Student: The target is an HPr domain-containing protein from Candidatus Omnitrophota, possibly just one domain of it.

Its sequence: MSKKVIVEVVIKNPQGLHARPAAMFVQIASKYNSNIALQKGEERVNGKSIMGILTLGIEQNAKVVLEADGDDAAEVVTELTQLLTKESME

The starting nanobody: EVQLVESGGGLVQPGGSLRLSCAASGFPIDDYSMSWVRQAPGKGLEWIGRIDLSGDTDYNPSLKSLVTISRDNSKNTLYLQMNSLRAEDTATYYCARILAYIVDEGKFEYDYWGQGTTVTVSS

Structure prediction before any mutation:
């Protein structure tokens, strides 16, 4: 059954969502069927779009909203939240 | 490890006021949205309100005039101020860390709960 899940997250990754963390985010997001959005302030982008994420310009300690809508929404949110809240580069 | 510890409960007379505290450890209190939830004897859980990452609050409409949620980031502590207490406010009060909002169910999902602090409103 399709689910819409919203998570408020503080970015802990030292690089924010630039370069490698942004690529990892999209790689994870693309494994799932859910529609994914990432929002910073008033700006909302497709979470499966590398250009979308880079456009947000997310730095460490930014407050963002992660939204997933689909059968696997809970699963993708869990994995993406783990990436976003990691304090080390991986 | 994450811990939430409520305090400040006790016996209070009708019309009185109480301030409950929720001391958080293992995470900064302003990195997550937090809720206060209560359970009266023999009843289900009742959501009181929440405070988001920015410090904005949202309350159960039936309780909005009686409660105020705040936090002190320097003490890593969440507060619930309750006024004009009535016998029906007798309950165990919990703070809980919000993991997600489940839109289809219209409710929050929590990953950590405190042990609760009991408030008894009695003459």
């Amino acid at each position: 059954m399709s689910k819409k899940v919203i998570v408020e997250v503080v970015i802990k990754n030292p690089q924010g969502l630039h370069a490698r963390p942004a690529a990892m985010f999209v790689q994870i997001a693309s494994k799932y069927n859910s529609n994914i959005a990432l929002q910073k302030g008033e700006e909302r982008v497709n979470g499966k779009s590398i250009m979308g994420i880079l456009t947000l310009g997310i730095e460490q300690n930014a407050k963002v909203v992660l939204e997933a809508d689909g059968d696997d929404a809970a699963e993708v949110v869990t994995e993406l939240t783990q990436l976003l809240t990691k304090e080390s580069m991986e | 490890e994450v811990q939430l510890v409520e305090s400040g409960g006790g016996l209070v007379q009708p019309g009185g006021s109480l301030r409950l505290s929720c001391a958080a450890s293992g995470f900064p209190i302003d990195d997550y949205s937090m809720s206060w939830v209560r359970q009266a004897p023999g009843k289900g859980l009742e959501w009181i309100g929440r405070i988001d990452l920015s410090g904005d609050t949202d309350y159960n409409p039936s309780l909005k005039s009686l409660v105020t949620i705040s936090r002190d980031n320097s003490k890593n502590t969440l507060y619930l101020q309750m006024n004009s207490l009535r016998a029906e406010d007798t309950a165990t009060y919990y703070c809980a860390r919000i993991l997600a909002y489940i839109v289809d169910e219209g409710k929050f999902e929590y990953d950590y709960w405190g042990q609760g602090t009991t408030v008894t409103v009695s003459s």

Where is the site?

Tutor: It lies mainly along the target's strands. With each chain numbered sequentially, binder Y101 and V103 pair backbones with target I6 and K4, while binder R50 and D31 form salt bridges with target E8 and K12. All structures and binding changes here are computed, with no confirmation by measurement.

Student: Does the first step, D to R at position 104, weaken binding?

Tutor: Yes, it is predicted to be far weaker. In CDR3, D104 hydrogen-bonds to the backbone of target K4, whereas arginine yields no reliable pose. Nearby target lysines may repel it. The start remains the working design.

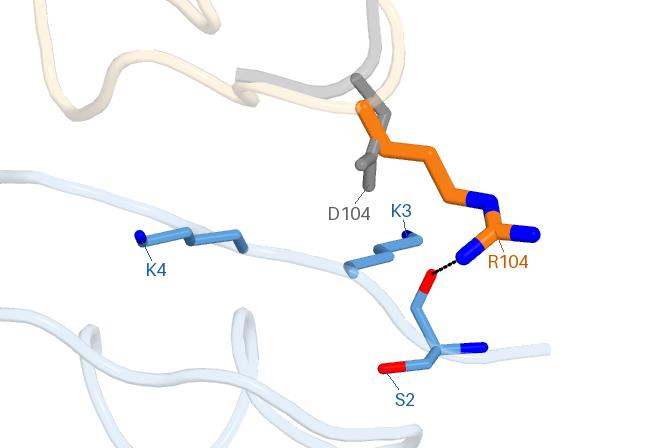
D to R at position 104 near target S2, K3 and K4, with the old side chain gray, the new orange and the target blue. Dashes in these pictures mark polar contacts in a single prediction; the text follows the consensus of the predictions, so the two can differ.

Student: Does A to W at position 100 lose or gain affinity?

Tutor: It loses predicted affinity. This CDR3 alanine only grazes target V5, I6 and V7. Tryptophan rests against target V5, A74 and V77, but binder I102 loses its contact with V5, perhaps through crowding.

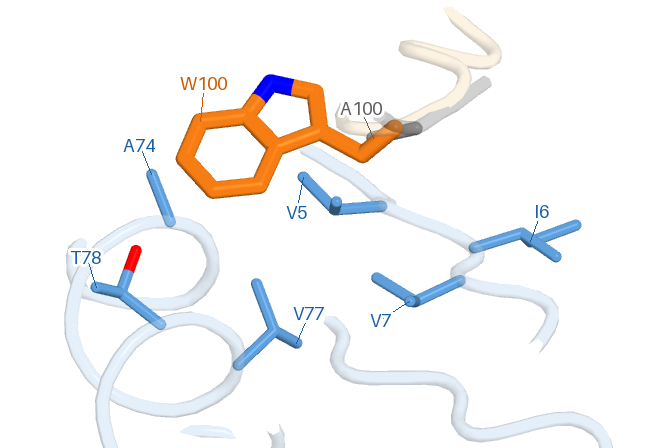
A to W at position 100, near target V5, A74 and V77.

Student: Would R to P at position 50, with A to G at position 100, be preferred?

Tutor: No, the working design is predicted to bind far better. R50 in CDR2 bridges to target E8, and A100 skims the same strand; the variant cannot be placed confidently. Proline may distort the backbone, or glycine loosen CDR3.

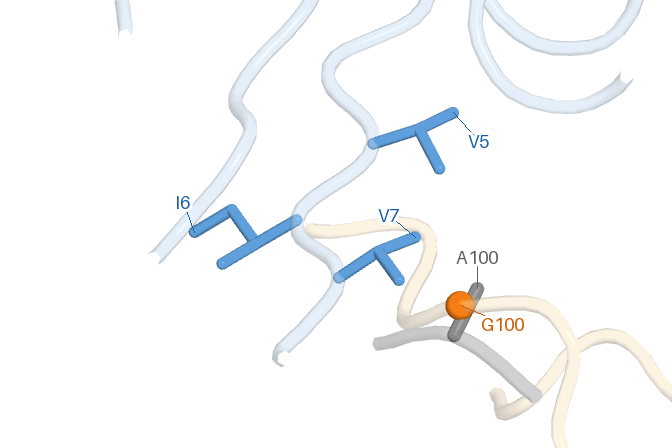
A to G at position 100, beside target V5, I6 and V7.

Student: Suppose we take S to F at position 54 and D to E at position 104. An upgrade?

Tutor: Yes, a predicted upgrade, and both carry forward. In CDR2, F54 lies against target K63, which serine hardly reaches. E104 keeps the hydrogen bond and adds packing with target K3 and K4, though it nears the like-charged D69. Either substitution could be responsible.

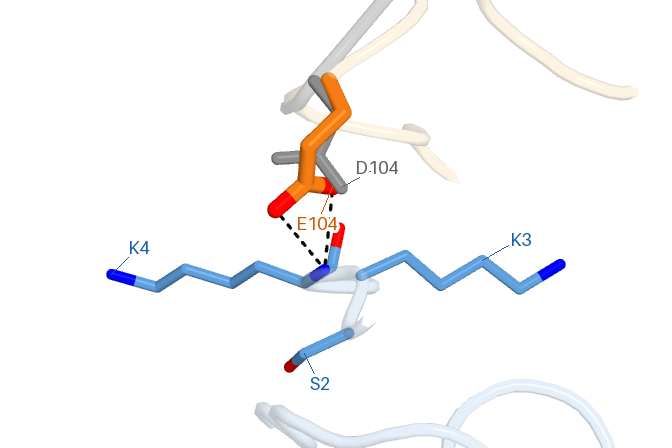
D to E at position 104, beside target S2, K3 and K4.

Student: Is S to L at position 33, with I to V at position 102, bad news?

Tutor: Yes, very bad for predicted binding. S33 in CDR1 hydrogen-bonds to target E8, and I102 in CDR3 contacts target V5. Leucine lacks the hydroxyl and valine is shorter, but no dependable pose emerges to show which matters.

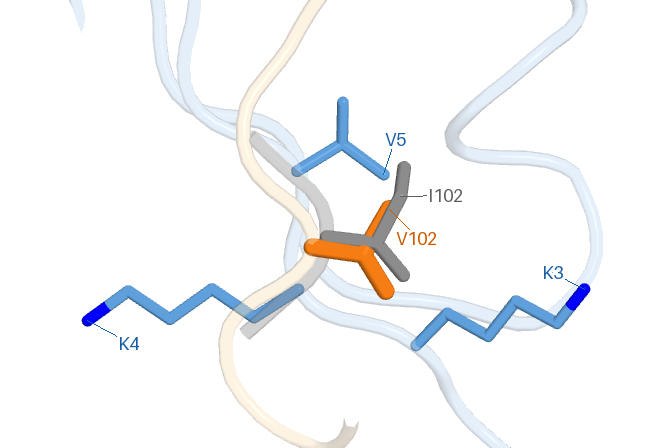
I to V at position 102, near target K3, K4 and V5.

Student: Does D to S at position 52 make a weaker binder?

Tutor: No, a stronger one in the predictions, so it becomes the working design. D52 in CDR2 puts negative charge beside target E8. Neutral serine just brushes E8, probably relieving repulsion, and binder F54 gains contact with target E8 and V65.

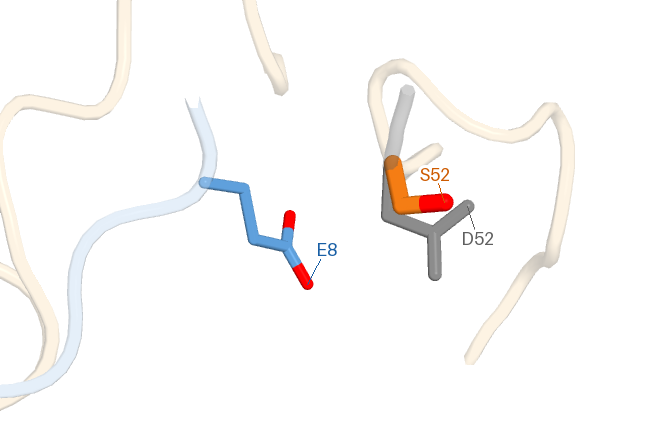
D to S at position 52, beside target E8.

Student: Does L to Q at position 53 lose or gain affinity?

Tutor: It is predicted to lose a great deal. L53 in CDR2 nestles against target E8, V9 and K63, with a backbone hydrogen bond to K63. Glutamine gives no trustworthy pose, suggesting this spot needs a nonpolar side chain.

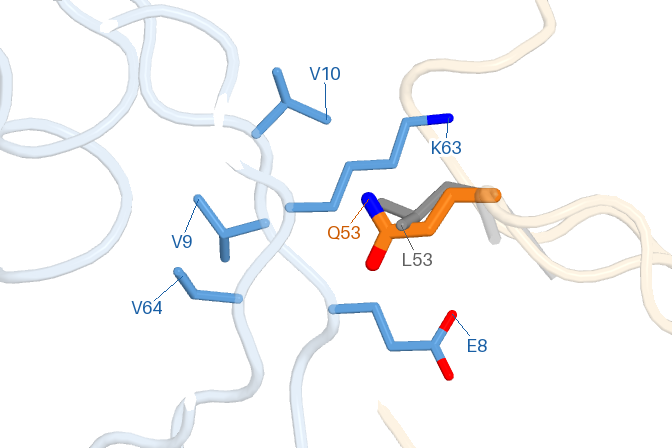
L to Q at position 53, near target E8, V9 and K63.

Student: Would L to I at position 53 be preferred?

Tutor: Yes, it is predicted to bind better and is kept. Isoleucine retains leucine's contacts, adding target V10 and a backbone hydrogen bond to E8, although binder S33 loses its bond to E8. Branching nearer the backbone may fit this strand better.

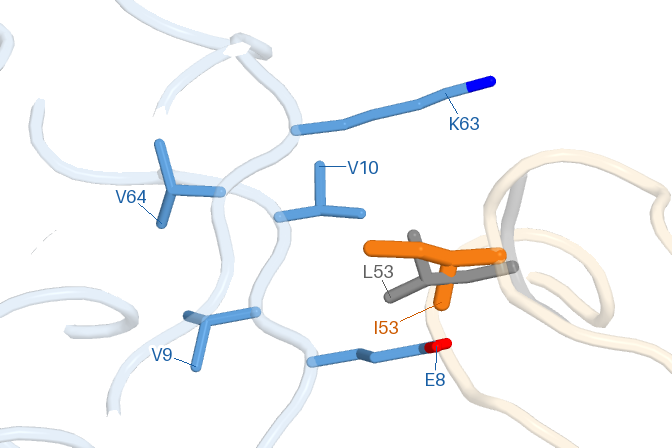
L to I at position 53, near target E8, V9, V10 and K63.

Student: Would L to F at position 99, with E to Q at position 104, be an upgrade?

Tutor: Yes, a computed upgrade, and both join the working design. In CDR3, L99 scarcely meets target V7, while F99 reaches the helix at V77, T78 and T81. Q104 keeps glutamate's packing and hydrogen bond without a like charge near target D69. Either or both may help.

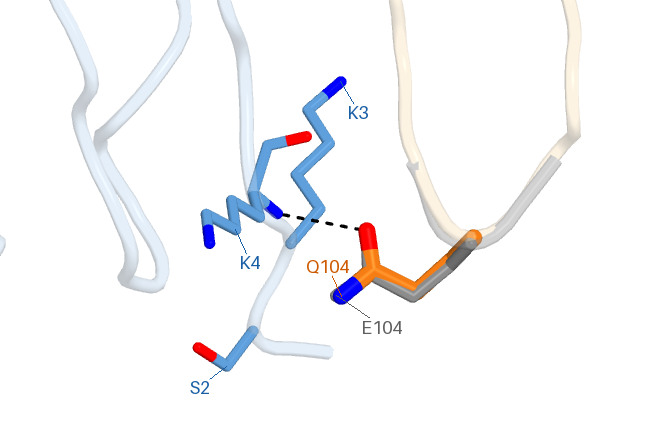
E to Q at position 104, beside target S2, K3 and K4.

Student: Is F to D at position 54 bad news?

Tutor: Yes, predicted binding worsens. Aspartate trades the ring's packing against target E8, K63 and V65 for a salt bridge with K63. Binder R50 also loses its bridge, and I53 its bond to E8 and contact with V9. One new charge pair apparently cannot repay that.

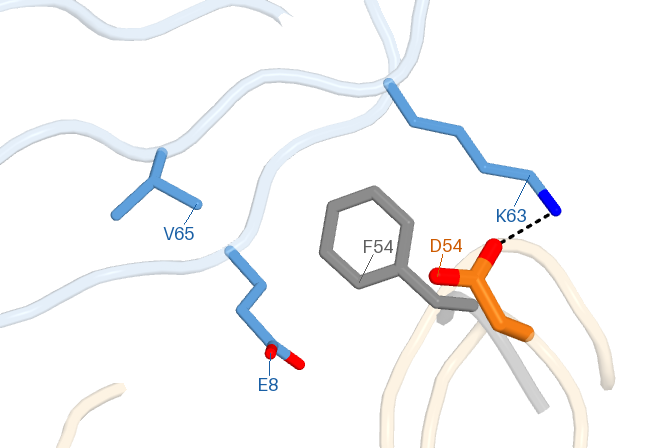
F to D at position 54, near target E8, K63 and V65.

Student: Does D to L at position 31, with V to D at position 103, weaken binding?

Tutor: Yes, the predicted drop is large. In CDR1, L31 touches target V10 and K12 but forfeits the salt bridge. In CDR3, D103 holds target K4 but loses I6, and binder F99 leaves target T81. The blame cannot be divided.

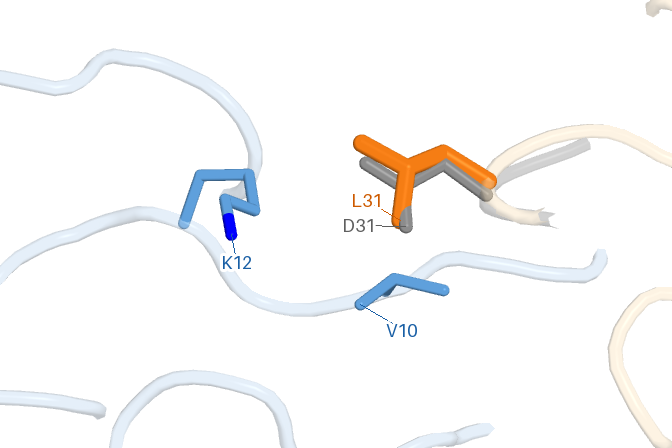
D to L at position 31, beside target V10 and K12.

Student: Does R to K at position 50 lose or gain affinity?

Tutor: Neither, as modelled, so arginine stays. Lysine loses the salt bridge and hardly contacts target E8, but binder S33 regains its hydrogen bond there, possibly compensating.

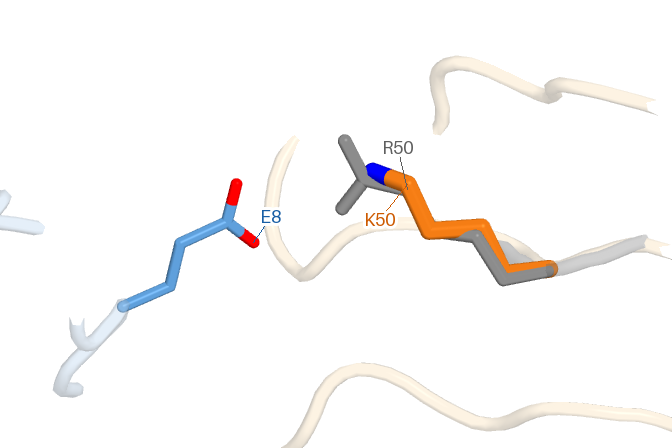
R to K at position 50, beside target E8.

Student: Would I to W at position 102 be preferred?

Tutor: No, they are predicted to bind about equally, and isoleucine stays. Tryptophan keeps target V5 and adds K3 and A74. That may be offset by binder Q104 losing its packing with K3 and K4, and F99 with target T78.

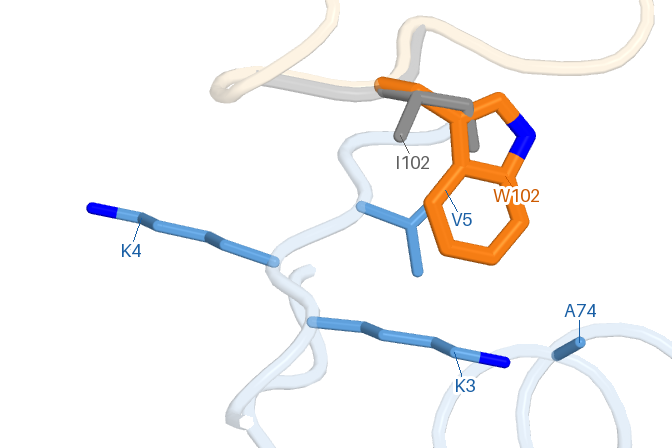
I to W at position 102, near target K3, V5 and A74.

Student: Suppose the step is Y to S at position 101. An upgrade?

Tutor: No, a steep predicted downgrade. This CDR3 position keeps its backbone bond with target I6, but serine loses the side-chain packing. Covering that nonpolar residue seems important.

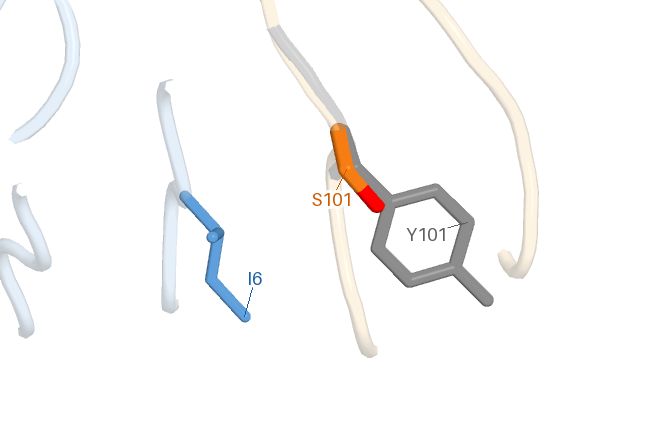
Y to S at position 101, beside target I6.

Student: Is Y to L at position 101, with V to L at position 103, bad news?

Tutor: Yes, modelled binding is far worse. Both backbone bonds survive and L101 still contacts target I6, but L103 loses I6 and binder F99 loses target T81. Shape may matter as well as hydrophobicity.

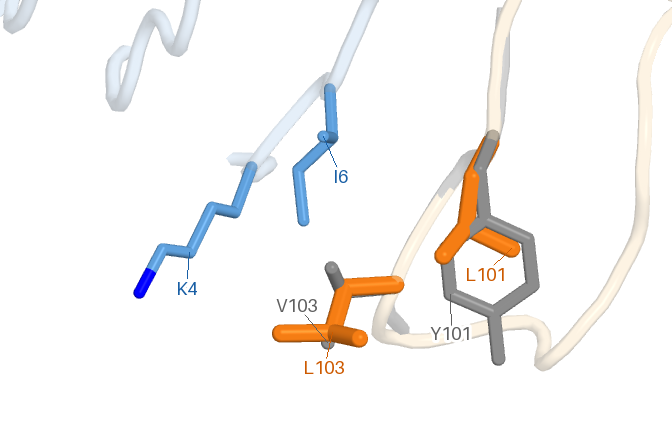
Y to L at position 101 and V to L at position 103, beside target K4 and I6.

Student: Does F to I at position 54, with Y to L at position 101, make a weaker binder?

Tutor: Yes, much weaker by prediction. I54 keeps target K63 but gives up E8 and V65, while L101 retains tyrosine's contacts with target I6. Binder S33 regains its bond, but F99 loses target T78 and T81, and binder R71 nears the like-charged K63. Neither substitution is isolated.

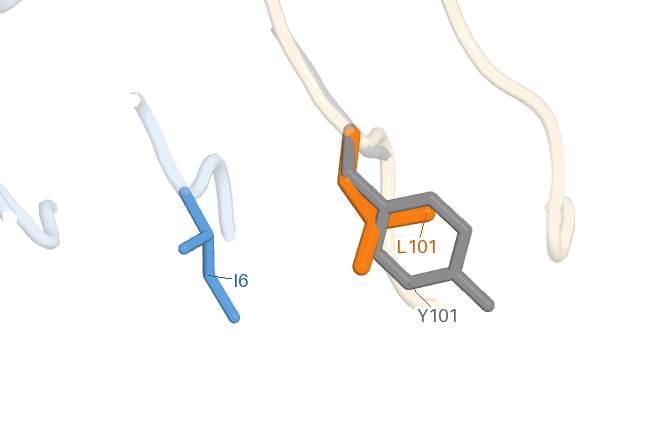
Y to L at position 101, beside target I6.

Student: Does D to G at position 31 lose or gain affinity?

Tutor: It loses computed affinity. Glycine has no side chain to bridge to target K12 and only skims V10, where aspartate packs. Those losses probably explain it.

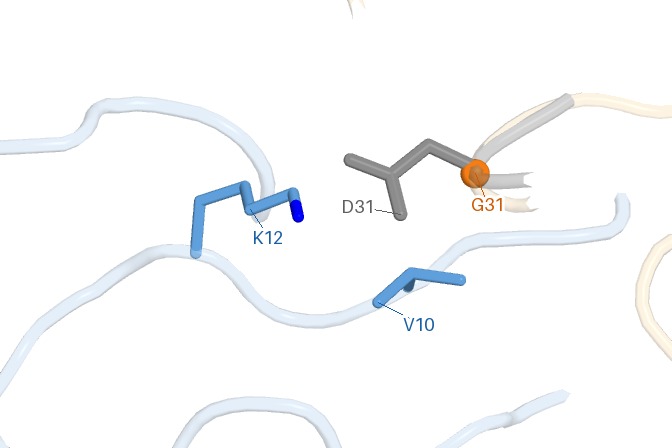
D to G at position 31, beside target V10 and K12.

Student: Would Y to A at position 101, with I to T at position 102, be preferred?

Tutor: No, the working design is expected to bind far better. A101 keeps the backbone bond but stops covering target I6, and T102 retains little contact with target V5. Both plausibly leave nonpolar surface exposed.

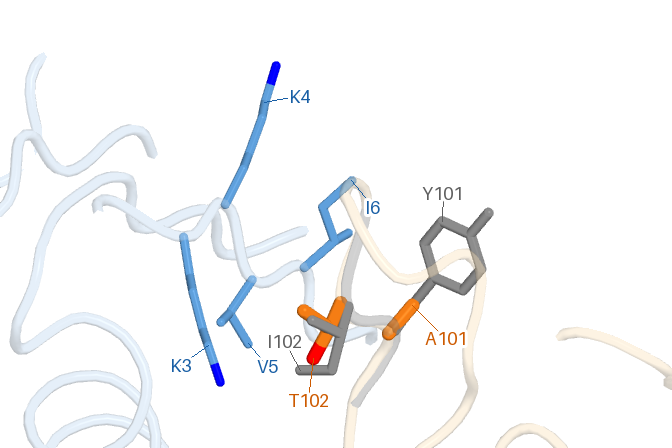
Y to A at position 101 and I to T at position 102, near target K3, K4, V5 and I6.

Student: Which design is best overall?

Tutor: The one carrying S52, I53, F54, F99 and Q104. It is predicted to bind far better than the start, with a confidently modelled interface.

Its sequence: EVQLVESGGGLVQPGGSLRLSCAASGFPIDDYSMSWVRQAPGKGLEWIGRISIFGDTDYNPSLKSLVTISRDNSKNTLYLQMNSLRAEDTATYYCARIFAYIVQEGKFEYDYWGQGTTVTVSS

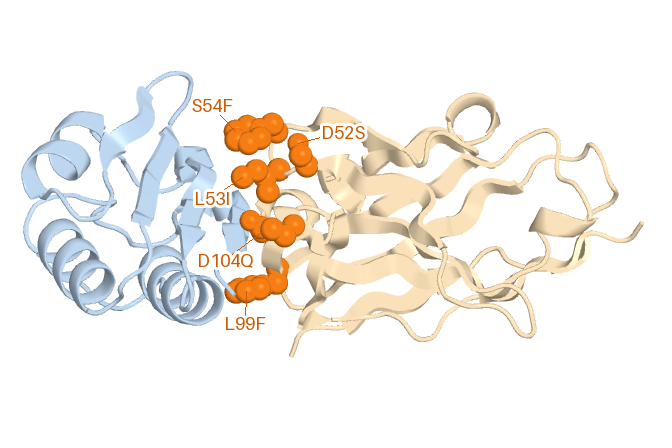
The final complex, with the target pale blue, the binder pale orange and side chains that differ from the start as orange spheres.

Student: What does this target want from a binder?

Tutor: The predictions favor Y101 and V103 pairing with the target's strand and covering its I6, with a sizeable hydrophobic residue at 102 against its V5. In CDR2, they favor branched I53 and aromatic F54 around target E8 and K63. Acidic D31 suits target K12, and arginine or lysine serves at 50. Aromatic F99 on the helix and neutral Q104 are favored as a pair.

They disfavor aspartate at 52 or 54, glutamine at 53, glycine at 31, tryptophan at 100, arginine at 104 and a small side chain at 101.